# Side chain by side chain: a nanobody against a c-type cytochrome

The target, a c-type cytochrome from Azoarcus taiwanensis: MIAVGLSLPAAQAAEWLPTVFTFGASSAVAADIAKGEELAPRCVACHGAGGNSTIPKYPRLCGQHEEYLLKSMLAFRDGQRDDPEMAPQVMIYEDEDLAGLAAYFAAQKCE

The starting nanobody, numbered sequentially along its chain: QVQLVESGGGLVQPGGSLRLSCAASGSILELYVSGWYRQAPGKQRELVAHIYDSGRTRYADSVKGRFTISRDNAKNTVYLQMNSLKPEDTAVYYCNEAEEVYDGYGGGYPLFKFSWGQGTQVTVSS

A model of the two together, with the target as the first chain:
Amino acid sequence: MIAVGLSLPAAQAAEWLPTVFTFGASSAVAADIAKGEELAPRCVACHGAGGNSTIPKYPRLCGQHEEYLLKSMLAFRDGQRDDPEMAPQVMIYEDEDLAGLAAYFAAQKCE
Amino acid sequence: QVQLVESGGGLVQPGGSLRLSCAASGSILELYVSGWYRQAPGKQRELVAHIYDSGRTRYADSVKGRFTISRDNAKNTVYLQMNSLKPEDTAVYYCNEAEEVYDGYGGGYPLFKFSWGQGTQVTVSS
């Protein structure tokens, strides 16, 4: 008598490693702030020191949500948001630079 | 002010290749980054590739592994080699350069302006 058992492979239960369960930005954002501070003077002509623009056509950036700032700058660089003044300013930056700028301006207080 | 002229577009079958050129001329200031963008009918313009003065490159996910951006500084020309072309690559392709311009309100830091080419049509059709 021969019993041939066929077993199915166990179903894979783990499909995704949730590294984003934490609320808000990671602590890597704090390191990026120093890089953003180094780059921020390039933004002052239009957006003001600390993102406190006084020129009506240039939005204030101070205290803006970090995720929105990053998303917006990436959209300008990718060509999804079109502005002939802003888009060239972000084209020169890599992802890490833009992440740092977003963290920096999000941390600024509006005056 | 720099002038950009694209060339190399055309009609090609799926799986084919084209090489686009973007020749820069005129008053050439310091150029930090060059790019290729494309716009299909009824769609927004989208990034295809960047090349920085360091030689680093970036690609849209849709073209990675198929397209290669390169630069010949001696000729002031940026190339886009397009291999394994697909119908969804059909678009007008524009090159641009982030040109450093006058200090304006820059406080000693450069400001940038895009210079755009006129565009070259790429059509991938069986």
């Amino acid at each position: 008598m021969i019993a041939v058992g066929l077993s199915l492979p166990a179903a894979q239960a783990a499909e995704w490693l949730p590294t984003v369960f934490t609320f808000g930005a990671s602590s890597a954002v704090a390191a990026d702030i120093a890089k953003g501070e180094e780059l921020a003077p390039r933004c002052v002509a239009c957006h003001g020191a600390g993102g406190n623009s006084t020129i009506p056509k240039y939005p204030r950036l101070c205290g803006q949500h970090e995720e929105y700032l990053l998303k917006s700058m990436l959209a300008f660089r990718d060509g999804q948001r079109d502005d002939p003044e802003m888009a060239p300013q972000v084209m020169i930056y890599e992802d890490e630079d833009l992440a740092g700028l977003a963290a920096y301006f999000a941390a600024q207080k509006c005056e | 002010q720099v002038q950009l002229v694209e060339s190399g577009g055309g009609l090609v079958q799926p799986g084919g290749s084209l090489r686009l050129s973007c020749a820069a001329s005129g008053s050439i200031l310091e150029l930090y980054v060059s790019g290729w963008y494309r716009q299909a009918p009824g769609k927004q313009r989208e990034l295809v590739a960047h090349i920085y003065d360091s030689g680093r490159t970036r690609y849209a996910d849709s073209v990675k592994g198929r397209f290669t951006i390169s630069r010949d500084n001696a000729k002031n020309t940026v190339y886009l080699q397009m291999n394994s072309l697909k119908p969804e690559d059909t678009a007008v392709y524009y090159c641009n350069e982030a040109e450093e311009v006058y200090d304006g309100y820059g406080g000693g830091y450069p400001l940038f302006k895009f210079s755009w080419g006129q565009g070259t049509q790429v059509t991938v059709s069986s």

All structures and binding effects described here are predictions, and none has been measured.

## CDR3 and CDR2 along the target's helices

The first step puts lysine in place of Gly106, a CDR3 residue of the binder that only grazes the target's Ala45. The variant ranks level with the parent sequence, the best design so far, and the change is dropped. Lysine makes no more of Ala45 than glycine does, which suggests that its added length and charge find no partner here.

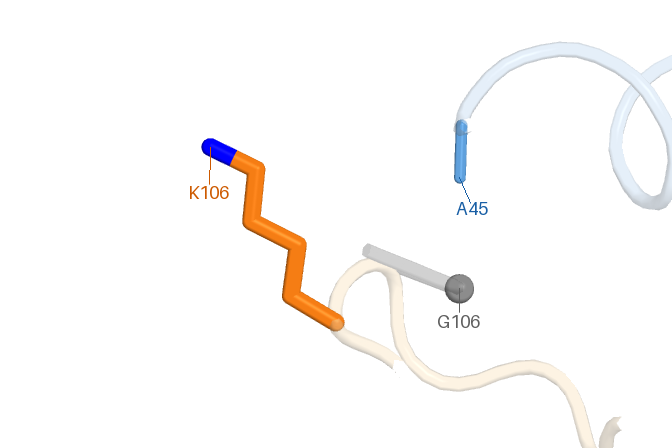
Lysine (orange) in place of Gly106 (gray), with the target's Ala45 (blue). The close-ups each come from a single predicted structure, whose polar contacts are dashed; the text counts only contacts that most of the models share.

Next comes tyrosine in place of Phe112. This CDR3 ring rests against the target's Pro88 and Ile92, while its backbone hydrogen-bonds to the target's Gln89. The calculation has no real preference, so phenylalanine stays. Tyrosine keeps all of these contacts, and its extra hydroxyl appears to be tolerated without adding anything.

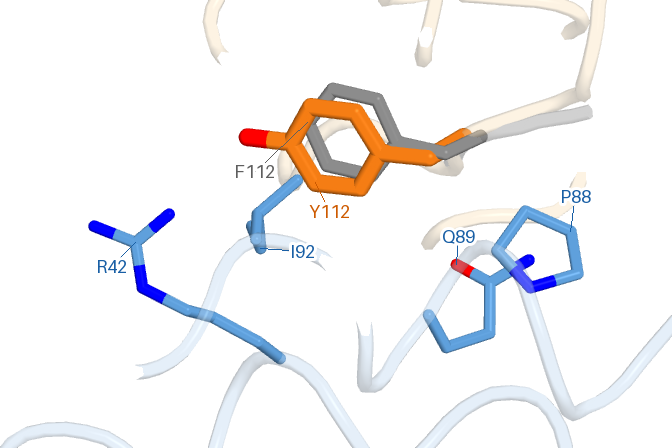
Tyrosine in place of Phe112, with the target's Arg42, Pro88, Gln89 and Ile92.

In CDR2, the binder's Arg58 forms a salt bridge with the target's Asp95 and lies against the target's Arg77, despite their shared positive charge. Glutamate in place of Arg58 ranks lower. It makes a salt bridge with Arg77, but now sits close to the like charge of Asp95 and no longer packs against Arg77. Reversing the charge seems to trade one repulsion for another while giving up useful packing.

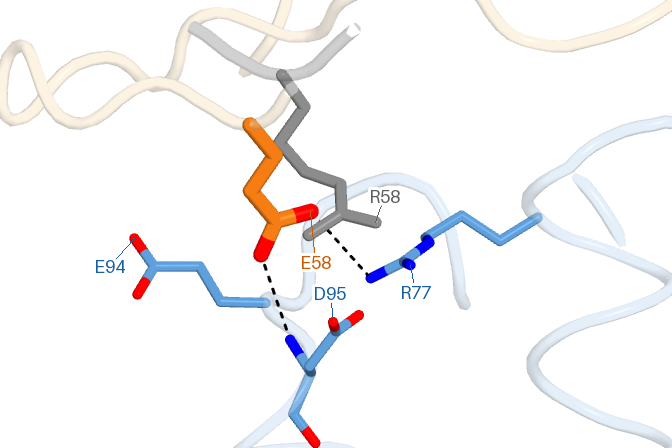
Glutamate in place of Arg58, with the target's Arg77, Glu94 and Asp95.

Back in CDR3, threonine in place of Phe112 replaces the ring that lies on the target's Pro88 and Ile92. The calculation disfavors it. Threonine still touches both, keeps the backbone hydrogen bond to Gln89 and also packs against that residue, while the binder's Glu100 gains a salt bridge with the target's Arg42. Even so, a small polar side chain probably covers this nonpolar patch less well than an aromatic ring.

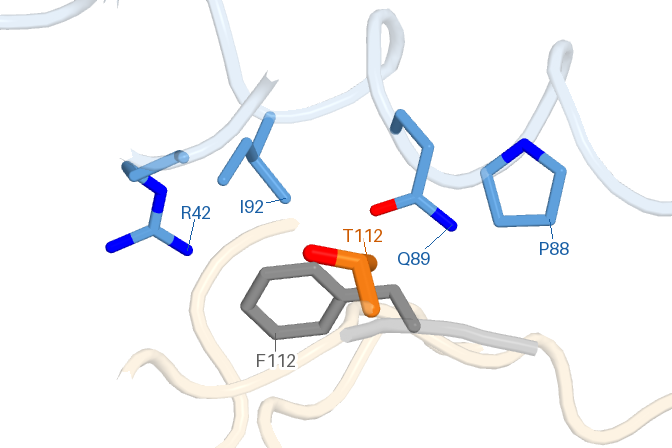
Threonine in place of Phe112, with the target's Arg42, Pro88, Gln89 and Ile92.

The binder's nearby Phe114 leans on the target's Ala87, Pro88 and Met91. With proline in place of Phe114, the design ranks lower. Only the Pro88 contact survives, and the binder's His50 also loses touch with Met91. Lost contacts need not be the explanation: proline restricts the backbone and has no amide hydrogen to donate, and either property could disturb this end of CDR3.

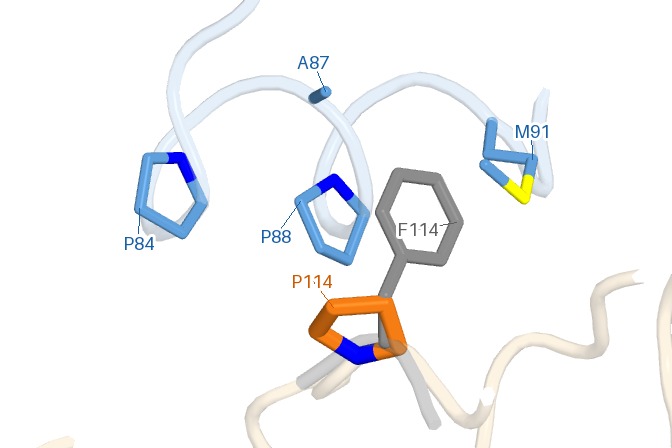
Proline in place of Phe114, with the target's Pro84, Ala87, Pro88 and Met91.

The next step tries leucine in place of Tyr105, a CDR3 residue that just brushes the target's Ala45. The ranking is essentially unchanged, and tyrosine is retained. Leucine's contact is equally faint, so this position, like its neighbor 106, appears to lie on the fringe of the interface.

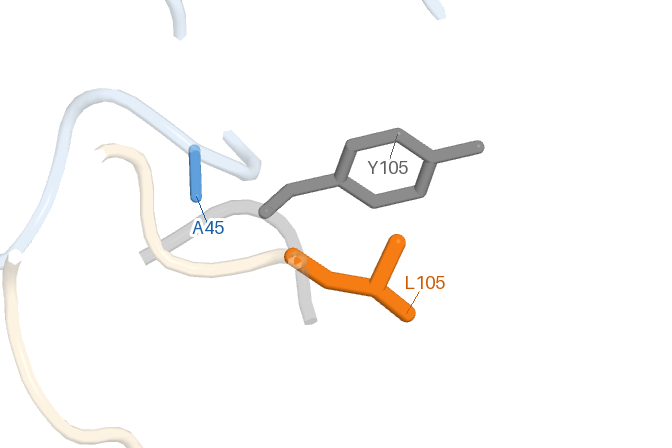
Leucine in place of Tyr105, with the target's Ala45.

Arg56, in the binder's CDR2, lies along the target's Glu94 and forms a salt bridge with it. Histidine in place of Arg56 is neither favored nor disfavored, leaving the parent sequence as it is. Histidine packs against Glu94 and hydrogen-bonds to it, and the binder's Gln44 gains a hydrogen bond to the backbone of the target's Gln80. A polar partner for Glu94 may be enough, even without a full positive charge.

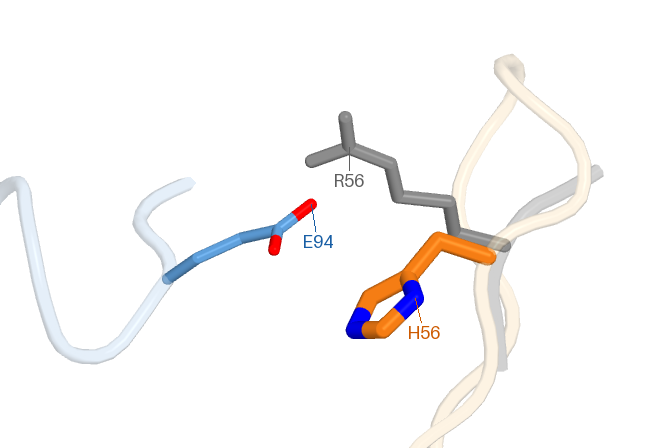
Histidine in place of Arg56, with the target's Glu94.

Aspartate in place of Phe112 brings a negative charge to the binder position that covers the target's Pro88 and Ile92. This variant ranks far lower. The calculation cannot place it on the target with confidence, so its contacts are unknown. A carboxylate is costly to pull out of water onto a nonpolar surface, which would fit the pattern here: aromatic rings do best, threonine less well and aspartate worst.

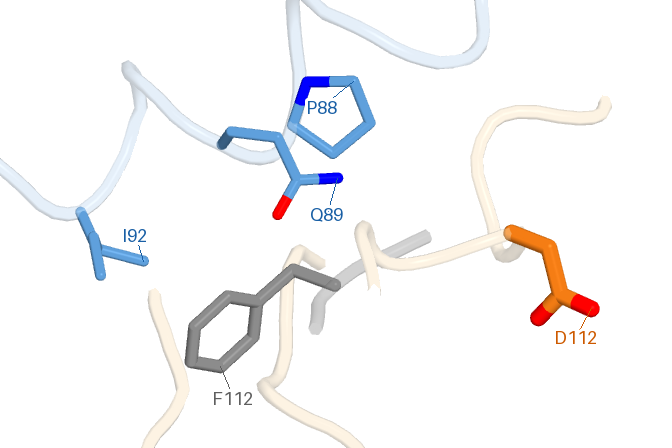
Aspartate in place of Phe112, laid onto the parent sequence's pose, with the target's Pro88, Gln89 and Ile92.

## CDR1 beside the target's Met91

The binder's Ser34 has only glancing contact with the target's Met91. Tyrosine in place of Ser34 ranks about the same and is not carried forward. The much larger side chain hardly reaches Met91 either, suggesting that its bulk is accommodated away from the target.

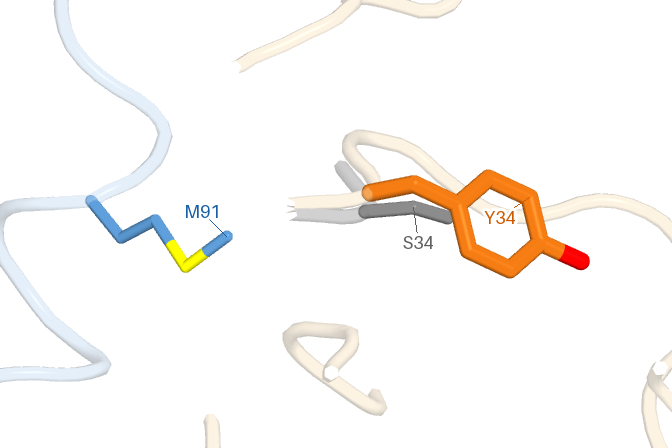
Tyrosine in place of Ser34, with the target's Met91.

One position along, proline goes in place of Gly35, which also makes minimal contact with the target's Met91. The change is strongly disfavored by the calculation, and no reliable bound arrangement emerges. In a typical nanobody this position lies in a β-strand, where proline would interrupt backbone hydrogen bonding. The damage may therefore be to the binder's own structure.

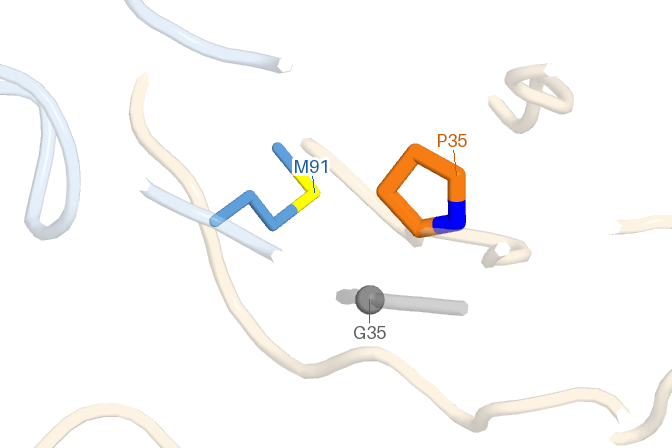
Proline in place of Gly35, with the target's Met91.

## Around the target's Pro88, Gln89 and Met91

The following step places tyrosine in place of Lys113, a CDR3 residue that skims the target's Pro88. It ranks higher, and the Tyr113 design becomes the parent sequence. Tyrosine touches Pro88 just as lightly, so the contacts do not explain the gain. One possibility is that the ring helps steady the loop.

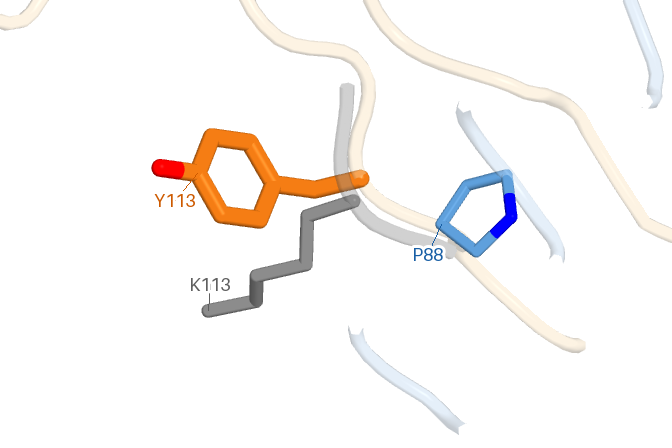
Tyrosine in place of Lys113, with the target's Pro88.

Glutamate in place of Tyr113 then alters the same position, where the binder's new ring has only slight contact with the target's Pro88. The result ranks far below the parent sequence. Glutamate has the same marginal contact, so again the interface offers no direct explanation. Tyrosine is preferred to both charged residues tried here, perhaps through an effect on CDR3 itself.

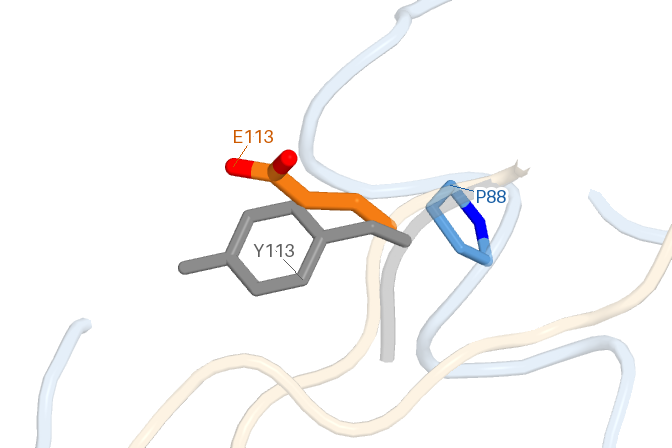
Glutamate in place of Tyr113, with the target's Pro88.

The binder's Leu111, also in CDR3, just reaches the target's Gln89. The calculation heavily disfavors aspartate in place of Leu111. Aspartate has no consistent contact with the target, and its neighbors suffer: Phe112 loses its packing on Pro88 and its hydrogen bond to Gln89, and Phe114 loses Ala87. A backbone hydrogen bond gained between the binder's Leu47 and the target's Asp78 does not compensate. Leucine probably helps hold the loop in position.

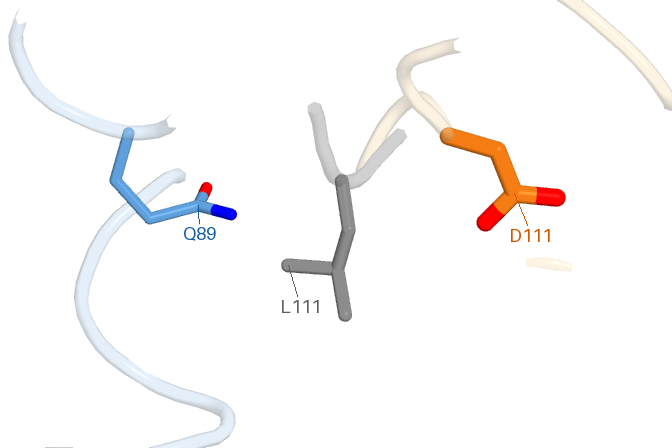
Aspartate in place of Leu111, with the target's Gln89.

Returning to CDR1, aspartate in place of Ser34 adds a charge where the binder only grazes the target's Met91. The design ranks much lower. Its contact with Met91 remains faint and does not account for the drop. Since tyrosine is tolerated here, size is an unlikely cause, and a negative charge in a partly buried spot is more plausible.

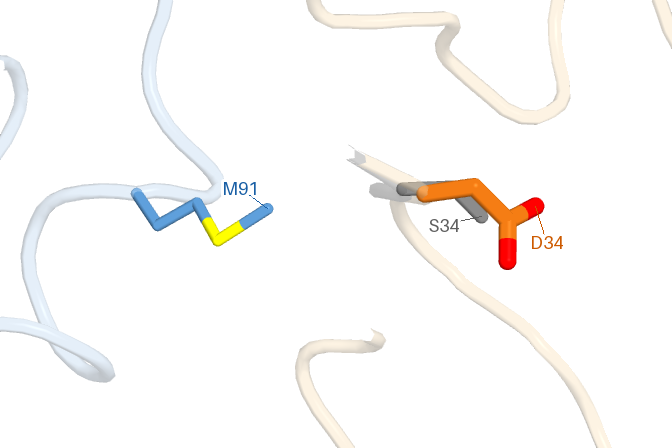
Aspartate in place of Ser34, with the target's Met91.

Ala98, in the binder's CDR3, sits at the very edge of contact with the target's Pro88, Met91 and Ile92. Methionine in place of Ala98 ranks lower. It does pack against these residues, but the binder's Val33 loses Ile92, Asn96 loses Met91, and Tyr37 loses its hydrogen bond to the backbone of the target's Arg77. The longer side chain may act as a wedge, making its own contacts at its neighbors' expense.

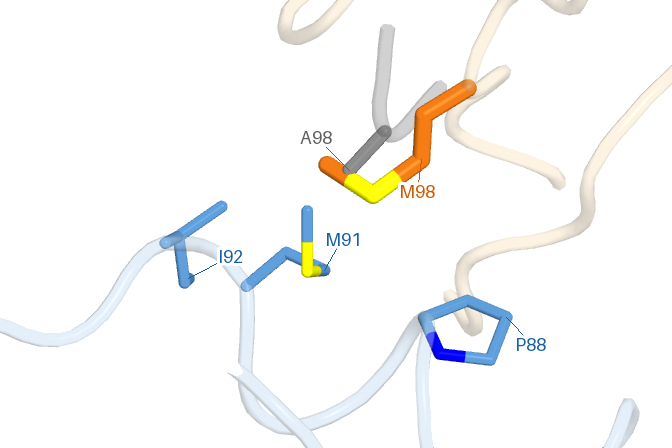
Methionine in place of Ala98, with the target's Pro88, Met91 and Ile92.

## CDR2 and CDR3 across the target's Pro88 to Glu94

In the parent sequence, CDR2's Tyr52 packs against the target's Ile92 and Glu94 and hydrogen-bonds to the backbone of its Tyr93. Leucine in place of Tyr52 is disfavored by the calculation. Leucine merely brushes Met91 and Glu94, leaving Ile92 behind. The binder's Arg58 gains a salt bridge with Glu94, but Tyr37 loses its bond to the target's Arg77 and Asn96 its contact with Met91. A branched side chain apparently lacks the reach and flat face that this position needs.

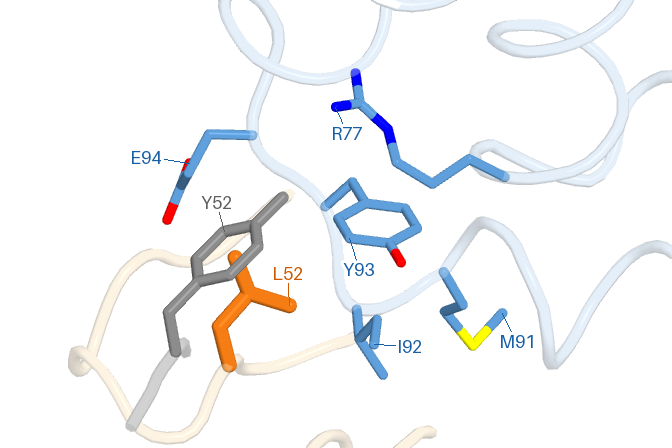
Leucine in place of Tyr52, with the target's Arg77, Met91, Ile92, Tyr93 and Glu94.

Alanine in place of Phe114 removes the CDR3 ring that contacts the target's Ala87, Pro88 and Met91. The calculation favors this change, and it joins Tyr113 in the parent sequence. Alanine touches only Pro88, but the framework gains contacts: the binder's Tyr37 packs against the target's Gly79, and Leu47 makes a backbone hydrogen bond with the target's Asp78. Less bulk may let the framework settle closer. Proline, tried in the earlier parent sequence, also keeps only Pro88, so its lower rank more likely reflects its backbone than its size.

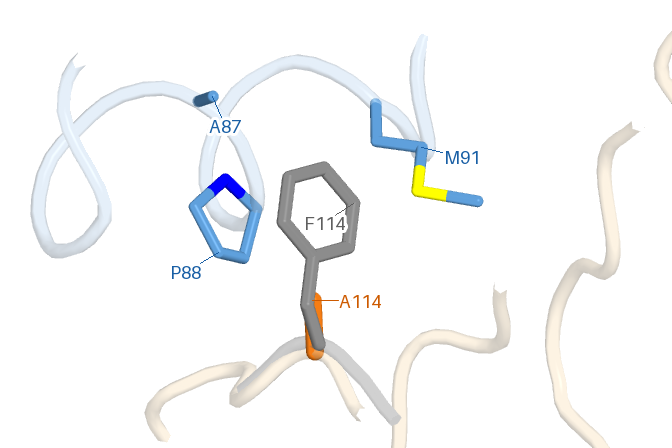
Alanine in place of Phe114, with the target's Ala87, Pro88 and Met91.

In this updated parent sequence, the binder's Tyr52 packs against just the target's Ile92. Phenylalanine in place of Tyr52 ranks higher and is carried forward. The ring stays on Ile92, while in the framework Gln44 now packs against the target's Gln80, and Arg45 forms hydrogen bonds involving the backbone at the target's Gly79 and Gln80. Together with the leucine result, this suggests that the ring matters and the hydroxyl is dispensable. How the change produces the distant contacts is unclear.

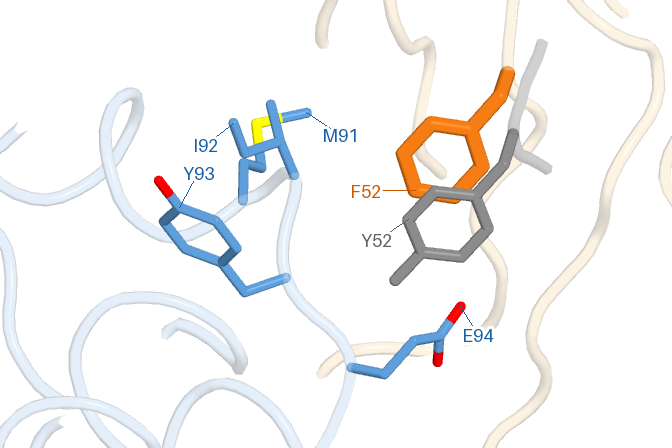
Phenylalanine in place of Tyr52, with the target's Met91, Ile92, Tyr93 and Glu94.

Leucine in place of Arg56 changes the CDR2 residue that holds a salt bridge with the target's Glu94. This variant ranks lower, so arginine stays. Leucine scarcely meets Glu94 and can offer it neither a charge nor a hydrogen bond. Given that histidine is tolerated in an earlier step, the position seems to call for a side chain that can bond to the carboxylate.

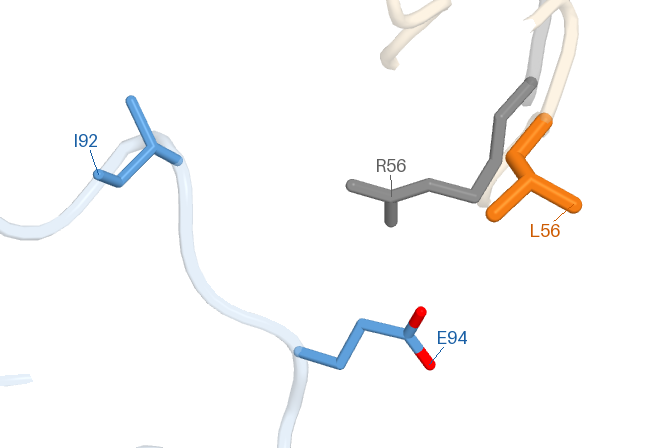
Leucine in place of Arg56, with the target's Ile92 and Glu94.

## What the target wants from a binder

The best design carries tyrosine in place of Lys113, alanine in place of Phe114 and phenylalanine in place of Tyr52. It ranks far higher than the starting nanobody, and its interface is predicted with confidence.

Its sequence: QVQLVESGGGLVQPGGSLRLSCAASGSILELYVSGWYRQAPGKQRELVAHIFDSGRTRYADSVKGRFTISRDNAKNTVYLQMNSLKPEDTAVYYCNEAEEVYDGYGGGYPLFYASWGQGTQVTVSS

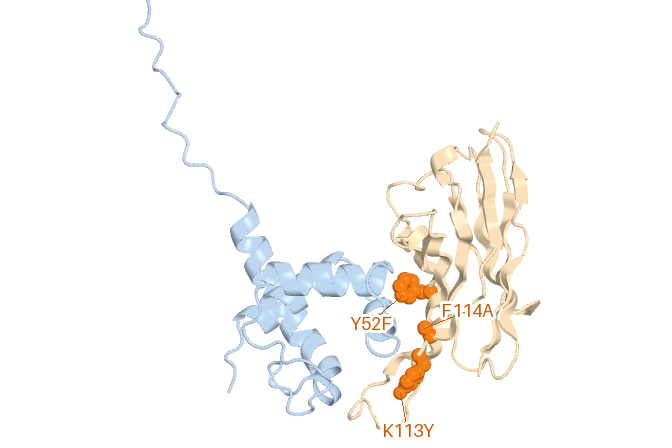
The whole final complex, with the target in pale blue, the binder in pale orange and the side chains that differ from the start as orange spheres.

The predictions favor a close nonpolar fit over the target's Pro88, Met91 and Ile92. That means aromatic rings at binder positions 52 and 112, with phenylalanine best at 52, and small alanines at 98 and 114. The binder's Tyr32, Val33, His50 and Asn96 complete this patch in the model, though none is varied here. Tyrosine at 113 and leucine at 111 are also preferred, probably for supporting the loop.

At the polar edge, the calculation favors a hydrogen-bond donor at binder position 56, arginine or histidine, facing the target's Glu94. It prefers arginine to glutamate at 58, which in the best design also pairs with Glu94. The framework residues Tyr37, Gln44, Arg45 and Leu47 meet the target from Arg77 to Asp82, partly through backbone hydrogen bonds, and CDR3's Tyr109 rests on the target's Pro41 and Arg42. These contacts are modelled but not tested by any change at those positions. Binder positions 105 and 106 appear to matter little.

The predictions argue against acidic residues at binder positions 34, 58, 111, 112 and 113, proline at 35 or 114, leucine at 52 or 56, and extra bulk at 98. They favor side chains that let the whole binding face settle onto the target, even when that means fewer contacts for the changed residue itself.